# Mutating a nanobody against a VOC family protein

This site on a VOC family protein from Actinomycetota mixes acidic side chains, nonpolar methionines, isoleucines and prolines, and stretches of loop backbone. A nanobody has to cover the nonpolar surface while leaving each polar group with either a partner or access to water.

Target sequence: MTQTATPNPVTWFEIHSADPDRTKAFYGSVFGWTFDDSMPGYSMIDLGDGAPIGGGIAHNDNQYPNDAVFLVQVPDVAAALAAVTEHGGSVVAEQQQTPIGLTFGYAANPDGSVFGVWCPPAE

Starting nanobody: QVQLVESGGGLVQVGGSLRLSCVVSGSVRNILAMGWYRQAPGKRREMVADIAFSGSTEYAGSVKGRFTISRDNAKKTSYLQMNNVKPEDTGVYYCRLFSRKVYWGQGTQVTVSS

Modelled complex:
Amino acid sequence: MTQTATPNPVTWFEIHSADPDRTKAFYGSVFGWTFDDSMPGYSMIDLGDGAPIGGGIAHNDNQYPNDAVFLVQVPDVAAALAAVTEHGGSVVAEQQQTPIGLTFGYAANPDGSVFGVWCPPAE
Amino acid sequence: QVQLVESGGGLVQVGGSLRLSCVVSGSVRNILAMGWYRQAPGKRREMVADIAFSGSTEYAGSVKGRFTISRDNAKKTSYLQMNNVKPEDTGVYYCRLFSRKVYWGQGTQVTVSS
Repeated sequence: MTQTATPNPVTWFEIHSADPDRTKAFYGSVFGWTFDDSMPGYSMIDLGDGAPIGGGIAHNDNQYPNDAVFLVQVPDVAAALAAVTEHGGSVVAEQQQTPIGLTFGYAANPDGSVFGVWCPPAE
Repeated sequence: QVQLVESGGGLVQVGGSLRLSCVVSGSVRNILAMGWYRQAPGKRREMVADIAFSGSTEYAGSVKGRFTISRDNAKKTSYLQMNNVKPEDTGVYYCRLFSRKVYWGQGTQVTVSS
């Protein structure tokens, strides 16, 4: 059996911060990033038209760690989270859906490293 | 180079109607949503309407029932139908595109006069 599935790509990253304004100032000063704050509680990062992935900065509500996580794009978030559990990981946050139909969730690998999964809205 | 081109702004009488259009030019992949924001003189820019690529819509309370957002995915275009306009609808209307990053148009002026 030599057929292989196409790997699910990393297409997003998130920085979770108790102080998003300070975080934006830091990345702006060091790397020249600019930000769009039109969505409440979430800053979209402008990395340019040619950037291979996109990213955002989210307020962690002082209830979660300051961290940076990648997000894997998957066709079905609930199925991906189930597969994480089957392979020795854990679910950190079950599937959630935004008003535009984008779904996402967060998991940890067996070592406890947190990452996300997401799926764009259906056409 | 990606650009958002708004059209349809102008002068409209109180109670009248106006239709705004926003066309995406250039190559954009993974469009997740398009929307309209507005900024009145002396005010902050505020969301007016959003439409997801799936068709789901969201409106600011102040325009609900009077404005309708729609889109044509084949033309990469969003529309804002403004009915029963009021003086408080006066402002610059900006098209917004949500994809791997956020894009803004340069804005189109809408002026509601009695």

All structures here are modelled, so every binding effect is a prediction rather than a measurement. Numbering is sequential along each chain and follows no antibody scheme. Each mutant is made from the running best, initially the starting nanobody, and only improvements are carried forward.

## Phe98Leu and Val102Arg

Once Phe98Leu and Val102Arg are in the sequence, predicted affinity is lower. In the binder's CDR3, Phe98 rests against target Met44 and Ile100, and Val102 against target Asp36 and Met44. The mutant cannot be placed reliably on the target. Disturbed packing around Met44 is plausible, but either mutation could be responsible.

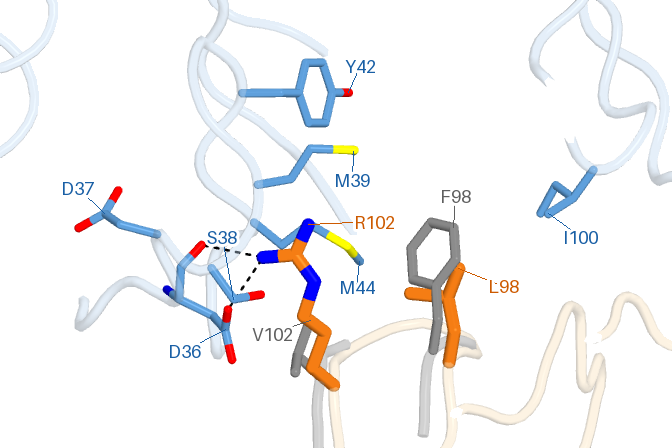
Phe98Leu and Val102Arg near target Asp36, Met44 and Ile100, with old side chains gray, new ones orange and target residues blue. These views use one predicted model apiece and draw its polar contacts as dashes; only those that persist from model to model count as bonds in the text.

## Phe53Ser

What Phe53Ser does to modelled binding is strengthen it. The CDR2 phenylalanine lies against target Glu123, whereas serine hydrogen-bonds to the backbone of target Ala122. Neighbouring binder Ser54 adds a backbone-to-backbone bond with the same alanine. A small polar residue seems to suit this end of the target, and the mutant becomes the running best.

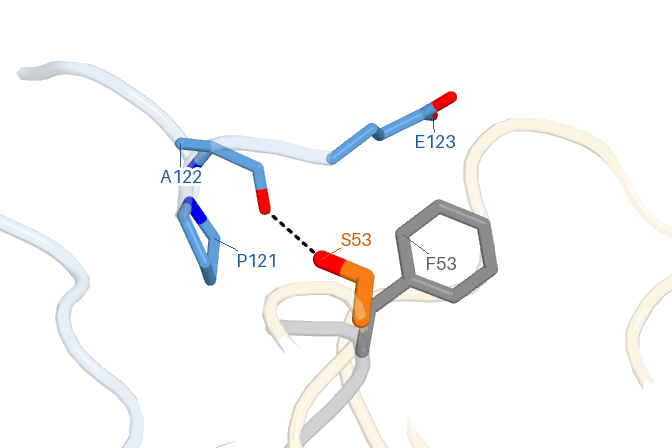
Phe53Ser beside target Pro121, Ala122 and Glu123.

## Ala52Lys and Arg96Ile

Introduced together, Ala52Lys and Arg96Ile are a large predicted setback for binding. Binder Ala52 in CDR2 contacts target Ile100, and Arg96 in CDR3 hydrogen-bonds to target Ser38. No trustworthy complex emerges for the mutant. Lysine would bring bulk and charge to a nonpolar contact, while isoleucine cannot make arginine's side-chain bond.

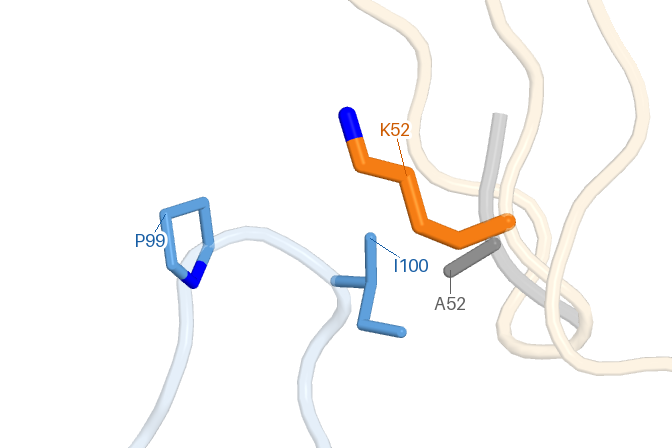
Ala52Lys near target Pro99 and Ile100.

## Leu32Gly and Ala52His

The mutant carrying Leu32Gly and Ala52His is predicted to have lower affinity. In CDR1, Leu32 covers target Pro120 and Pro121, but glycine only grazes Pro121. Binder His52 keeps the contact with target Ile100 and reaches Gly101. Despite added packing elsewhere, binder Ser54, Arg96 and Arg100 lose hydrogen bonds, suggesting a shifted fit.

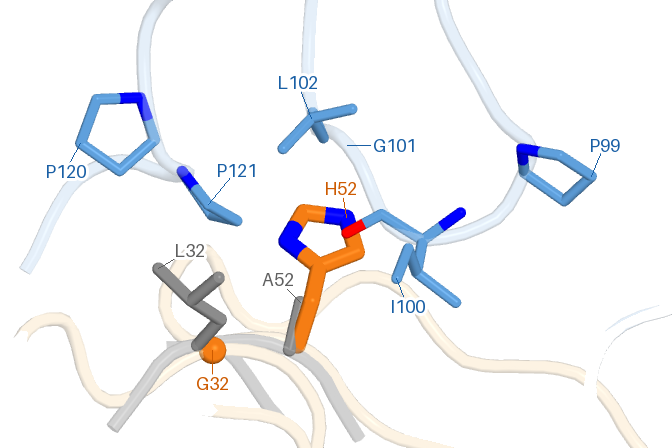
Leu32Gly and Ala52His with target Ile100, Gly101, Pro120 and Pro121.

## Ser99Val and Lys101His

Built from the running best, the mutant with Ser99Val and Lys101His is expected to be much the weaker binder. In CDR3, Ser99 only brushes target Trp12 and Met44, while Lys101 forms salt bridges with target Asp46 and Asp49. The new contacts are uncertain, but a shorter, mostly uncharged histidine is unlikely to replace those bridges.

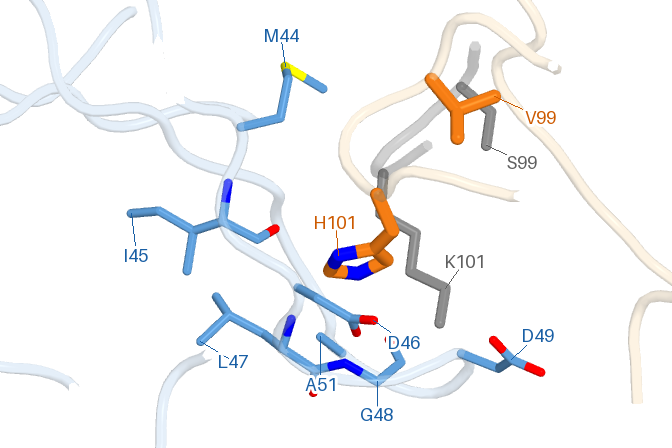
Ser99Val and Lys101His laid onto the earlier design's pose, near target Met44, Asp46 and Asp49.

## Arg100Val and Lys101Ile

With Arg100Val and Lys101Ile in place, computed affinity is far lower. In the running best, binder Arg100 hydrogen-bonds to the backbone of target Ala51, and binder Lys101 pairs with target Asp46 and Asp49. The mutant has no dependable binding geometry, perhaps because hydrocarbon side chains offer this acidic region neither charge nor hydrogen bonds.

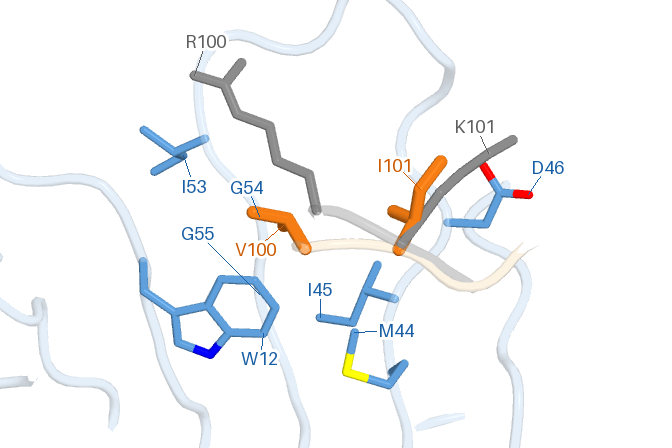
Arg100Val and Lys101Ile laid onto the earlier design's pose, near target Trp12, Asp46 and Ile53.

## Ala52Trp

The predicted effect of Ala52Trp is to weaken binding greatly. Binder Ala52 meets target Ile100 with just a methyl group, and with tryptophan there the nanobody finds no convincing placement. This lone mutation adds no charge, so lack of room is the likely explanation.

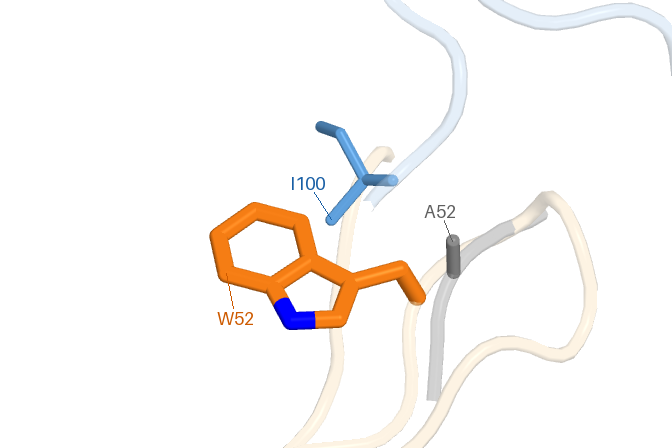
Ala52Trp beside target Ile100.

## Leu32Trp and Tyr103Val

In this binder, Leu32Trp and Tyr103Val together are roughly neutral for predicted binding. Binder Trp32 keeps target Pro120 and Pro121 and also reaches Trp12, Leu102 and Trp118. In CDR3, valine gives up tyrosine's hydrogen bond and packing with target Asp49. Binder Tyr37 and Ser54 also lose contacts, so gains and losses may cancel. Neither mutation is kept.

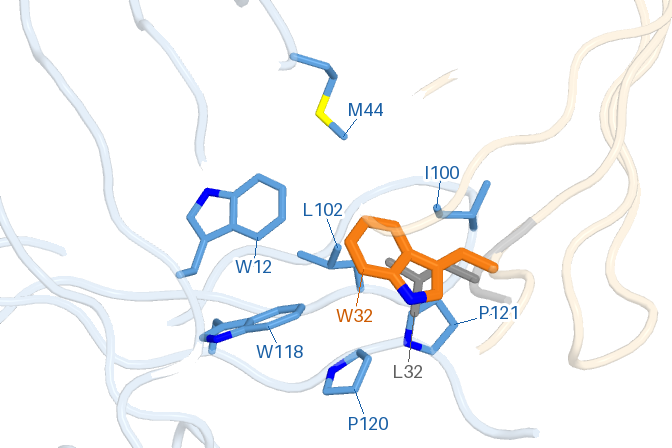
Leu32Trp among target Trp12, Leu102, Trp118, Pro120 and Pro121.

## Ser99Thr

Ser99Thr is predicted to roughly preserve affinity. Like serine, threonine only skims target Trp12 and Met44. Binder Arg100 trades its bond to target Ala51 for one to Gln73 and settles against target Trp12 and Gly54, with no evident net benefit. Serine stays.

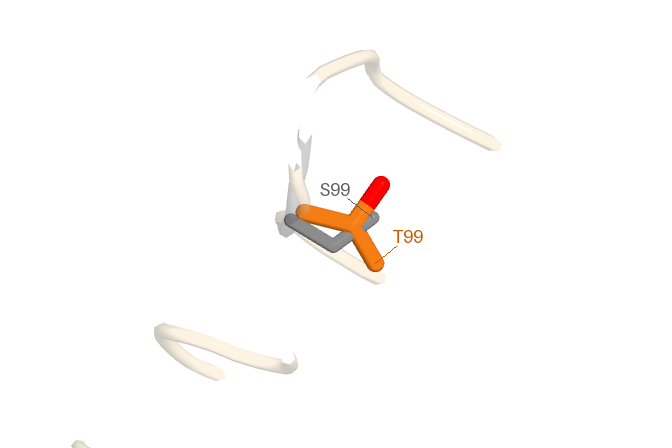
Ser99Thr, with no target residue close enough to be drawn.

## Arg96Lys and Phe98Tyr

The mutant with Arg96Lys and Phe98Tyr is modelled as neither clearly stronger nor weaker than the running best. Binder Lys96 retains the hydrogen bond to target Ser38, and binder Tyr98 keeps target Met44 and Ile100 while adding Met39. Binder Ser53 gains a bond to the backbone of target Pro121. These conservative mutations appear to do much the same job as the originals and are not kept.

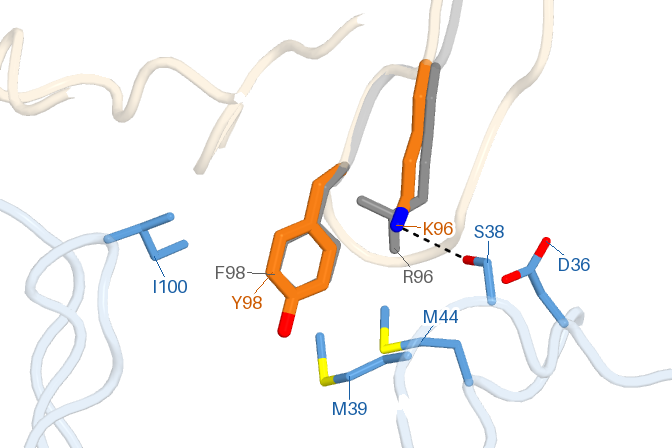
Arg96Lys and Phe98Tyr with target Ser38, Met39, Met44 and Ile100.

## Ser56Ile and Glu58Asp

Once Ser56Ile and Glu58Asp are in CDR2, expected affinity is higher. Binder Ser56 has no lasting contact, but isoleucine reaches target Ile100. Binder Asp58 sits against target Pro99, which glutamate hardly meets. Better coverage of this loop may outweigh binder Phe98 leaving target Ile100 and binder Ser54 losing its backbone-to-backbone bond. Both mutations enter the running best.

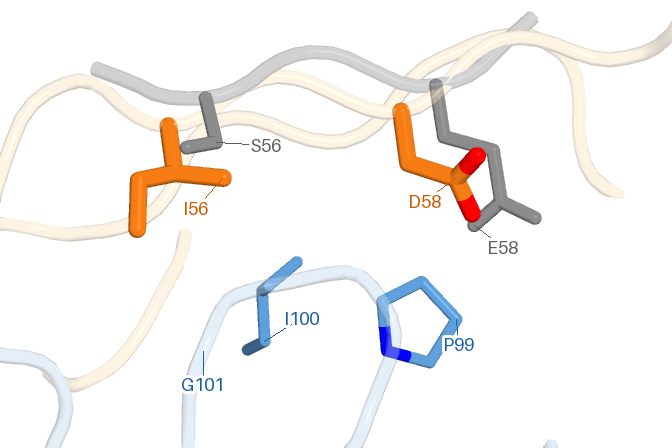
Ser56Ile and Glu58Asp beside target Pro99, Ile100 and Gly101.

## Ser99Ile and Arg100Tyr

What Ser99Ile and Arg100Tyr do to predicted binding is weaken it sharply. Beforehand, binder Ser99 makes only glancing contacts, while binder Arg100 bonds to the backbone of target Ala51 and leans on Pro52. How the mutant sits is unresolved. Added bulk in CDR3 or loss of the polar contact could each contribute.

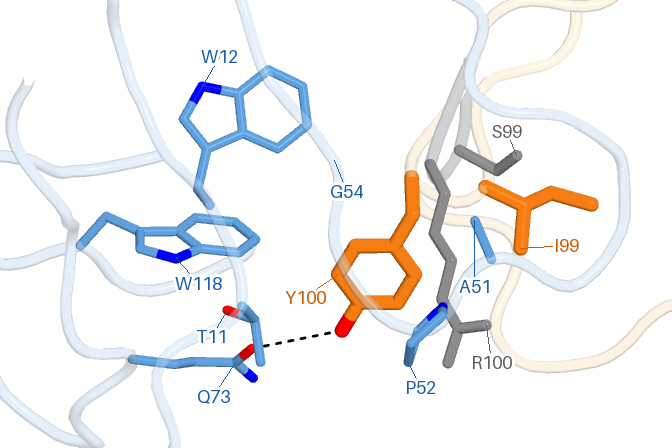
Ser99Ile and Arg100Tyr near target Trp12, Ala51, Pro52 and Gln73.

## Ser54Gly and Arg100Asn

Introduced together, Ser54Gly and Arg100Asn are a predicted improvement for binding. Binder Gly54 gives up serine's packing against target Pro121 but restores the backbone-to-backbone bond with Ala122. Binder Asn100 bonds to the target backbone at Gly48, replacing arginine's contacts with Ala51 and Pro52, and binder Phe98 gains target Leu102. Either mutation may improve the fit to the target's backbone, and both are carried forward.

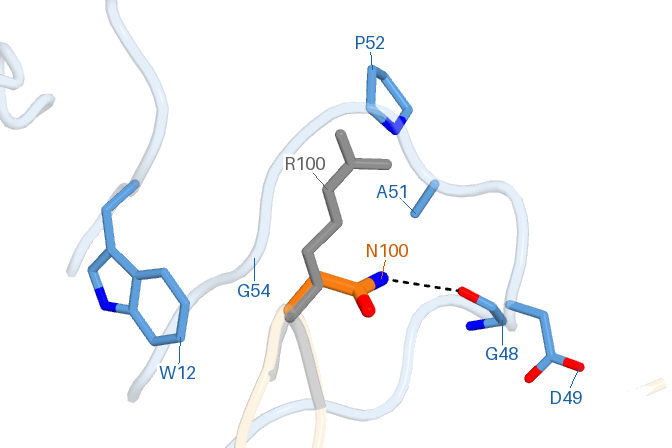
Arg100Asn near target Gly48, Asp49, Ala51 and Pro52.

## Gly54Val and Asn100Leu

The combination of Gly54Val and Asn100Leu is predicted to be strongly affinity-lowering. Binder Val54 lies against target Pro121, Ala122 and Glu123, and binder Leu100 against target Trp12, Ile53 and Gly54. The hydrogen bonds to target Ala122 and Gly48 disappear, and the added nonpolar contact apparently cannot compensate.

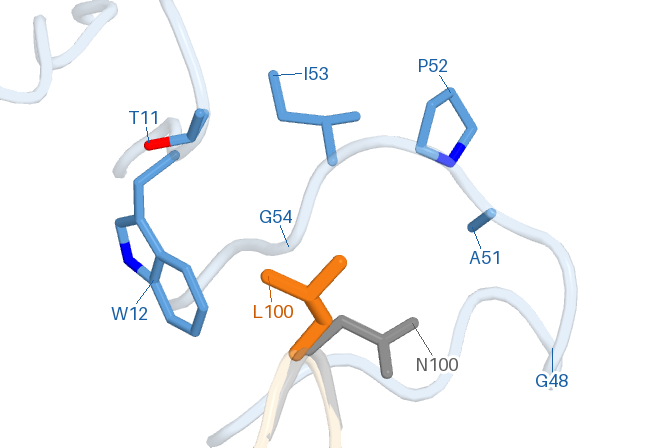
Asn100Leu with target Trp12, Gly48, Ile53 and Gly54.

## Ser99Asn

Made from the running best, the Ser99Asn mutant is expected to bind about equally well. Asparagine stays at the fringe of target Trp12 and Met44, as serine does, while binder Phe98 loses target Leu102. The new amide finds no evident partner on the target, and serine is retained.

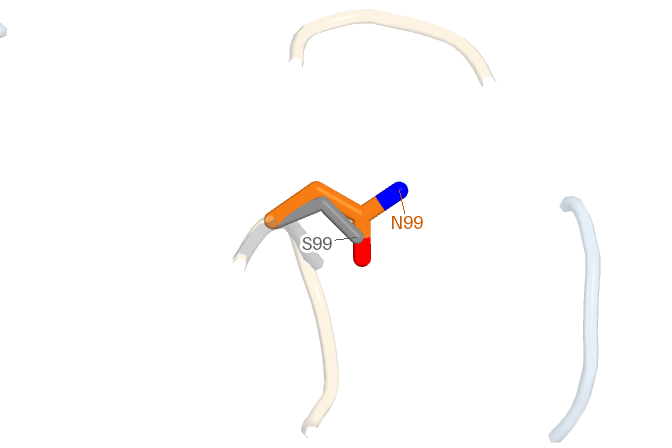
Ser99Asn, with no target residue near enough to appear.

## Leu32Phe and Ile56Leu

With Leu32Phe and Ile56Leu in the sequence, computed affinity is essentially unchanged. Binder Phe32 keeps target Trp118 and Pro120 but loses Pro121, and binder Leu56 still meets target Ile100. Binder Arg29 picks up target Pro52. The exchanged nonpolar side chains seem broadly equivalent, and the running best stands.

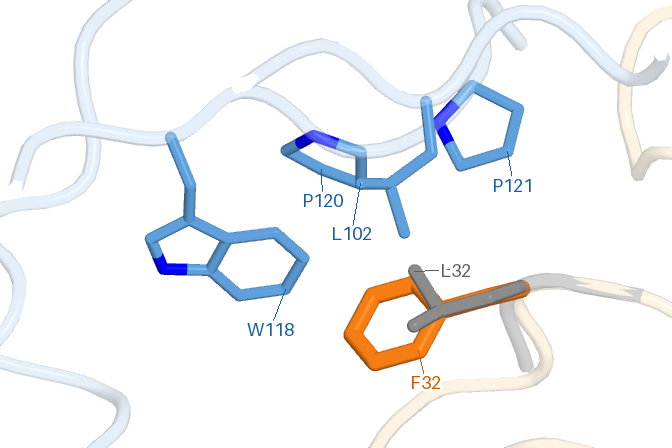
Leu32Phe near target Leu102, Trp118, Pro120 and Pro121.

## Ala52Gly and Phe98Met

The modelled effect of Ala52Gly and Phe98Met is to strengthen binding. Binder Gly52 only grazes target Ile100 and Pro121, where alanine sits snugly, and binder Met98 keeps target Met44 but loses Leu102. Meanwhile, binder Asp50 reaches target Ile100, and binder Ser53 bonds to the backbone of target Pro121. Removing bulk may let these neighbours settle closer. Both mutations join the running best.

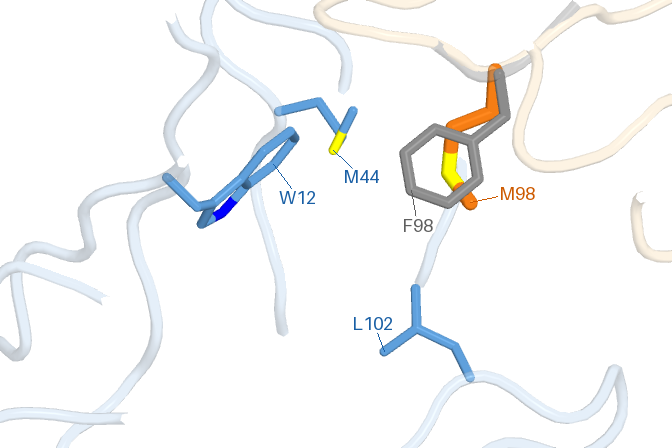
Phe98Met with target Trp12, Met44 and Leu102.

## Asp50Asn and Arg96Pro

Introduced into this binder, Asp50Asn and Arg96Pro are a predicted setback for binding. In CDR2, Asn50 retains little of aspartate's contact with target Ile100. Binder Pro96 loses the hydrogen bond to target Ser38 and might also distort the base of CDR3. Neither mutation is kept.

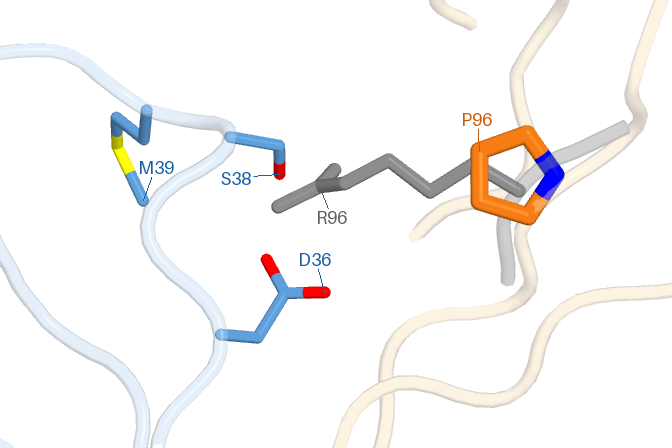
Arg96Pro near target Asp36, Ser38 and Met39.

## The resulting design

The overall best carries Ala52Gly, Phe53Ser, Ser54Gly, Ser56Ile, Glu58Asp, Phe98Met and Arg100Asn. It is predicted to bind far better than the starting nanobody, and its interface is modelled with confidence.

Final sequence: QVQLVESGGGLVQVGGSLRLSCVVSGSVRNILAMGWYRQAPGKRREMVADIGSGGITDYAGSVKGRFTISRDNAKKTSYLQMNNVKPEDTGVYYCRLMSNKVYWGQGTQVTVSS

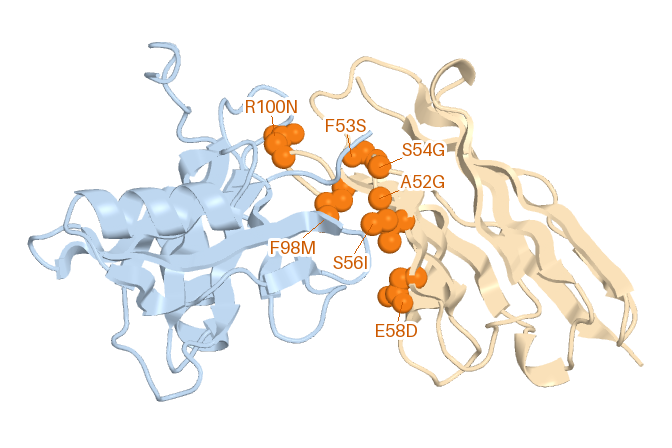
The whole final complex, with the target pale blue, the binder pale orange and side chains that differ from the start as orange spheres.

## What this target wants from a binder

Most mutations come in pairs, so individual preferences are largely inferred. In the binder's CDR2, the predictions favor glycine or alanine at 52, and Ser53 and Gly54 to hydrogen-bond with the backbone of target Pro121 and Ala122. Binder Asp50, Asp58 and an aliphatic residue at 56 cover target Pro99 and Ile100. Nonpolar side chains suit binder position 32, against target Trp118 and Pro120, and binder positions 98 and 102, against target Met44.

The rest of the favored interface is largely polar. Binder Lys101 pairs with target Asp46 and Asp49, binder Asn100 bonds to the backbone of target Gly48, and arginine or lysine at binder position 96 bonds to target Ser38. Binder Tyr103 adds a bond to target Asp49, while framework Trp104 and Tyr37 engage target Asp36 and Ser38. Binder position 99 accepts serine, threonine or asparagine.

The predictions argue against bulk at binder position 52, against removing the charge at 101, and against trading the hydrogen bonds at 54, 96 and 100 for nonpolar side chains, even where those touch more of the target.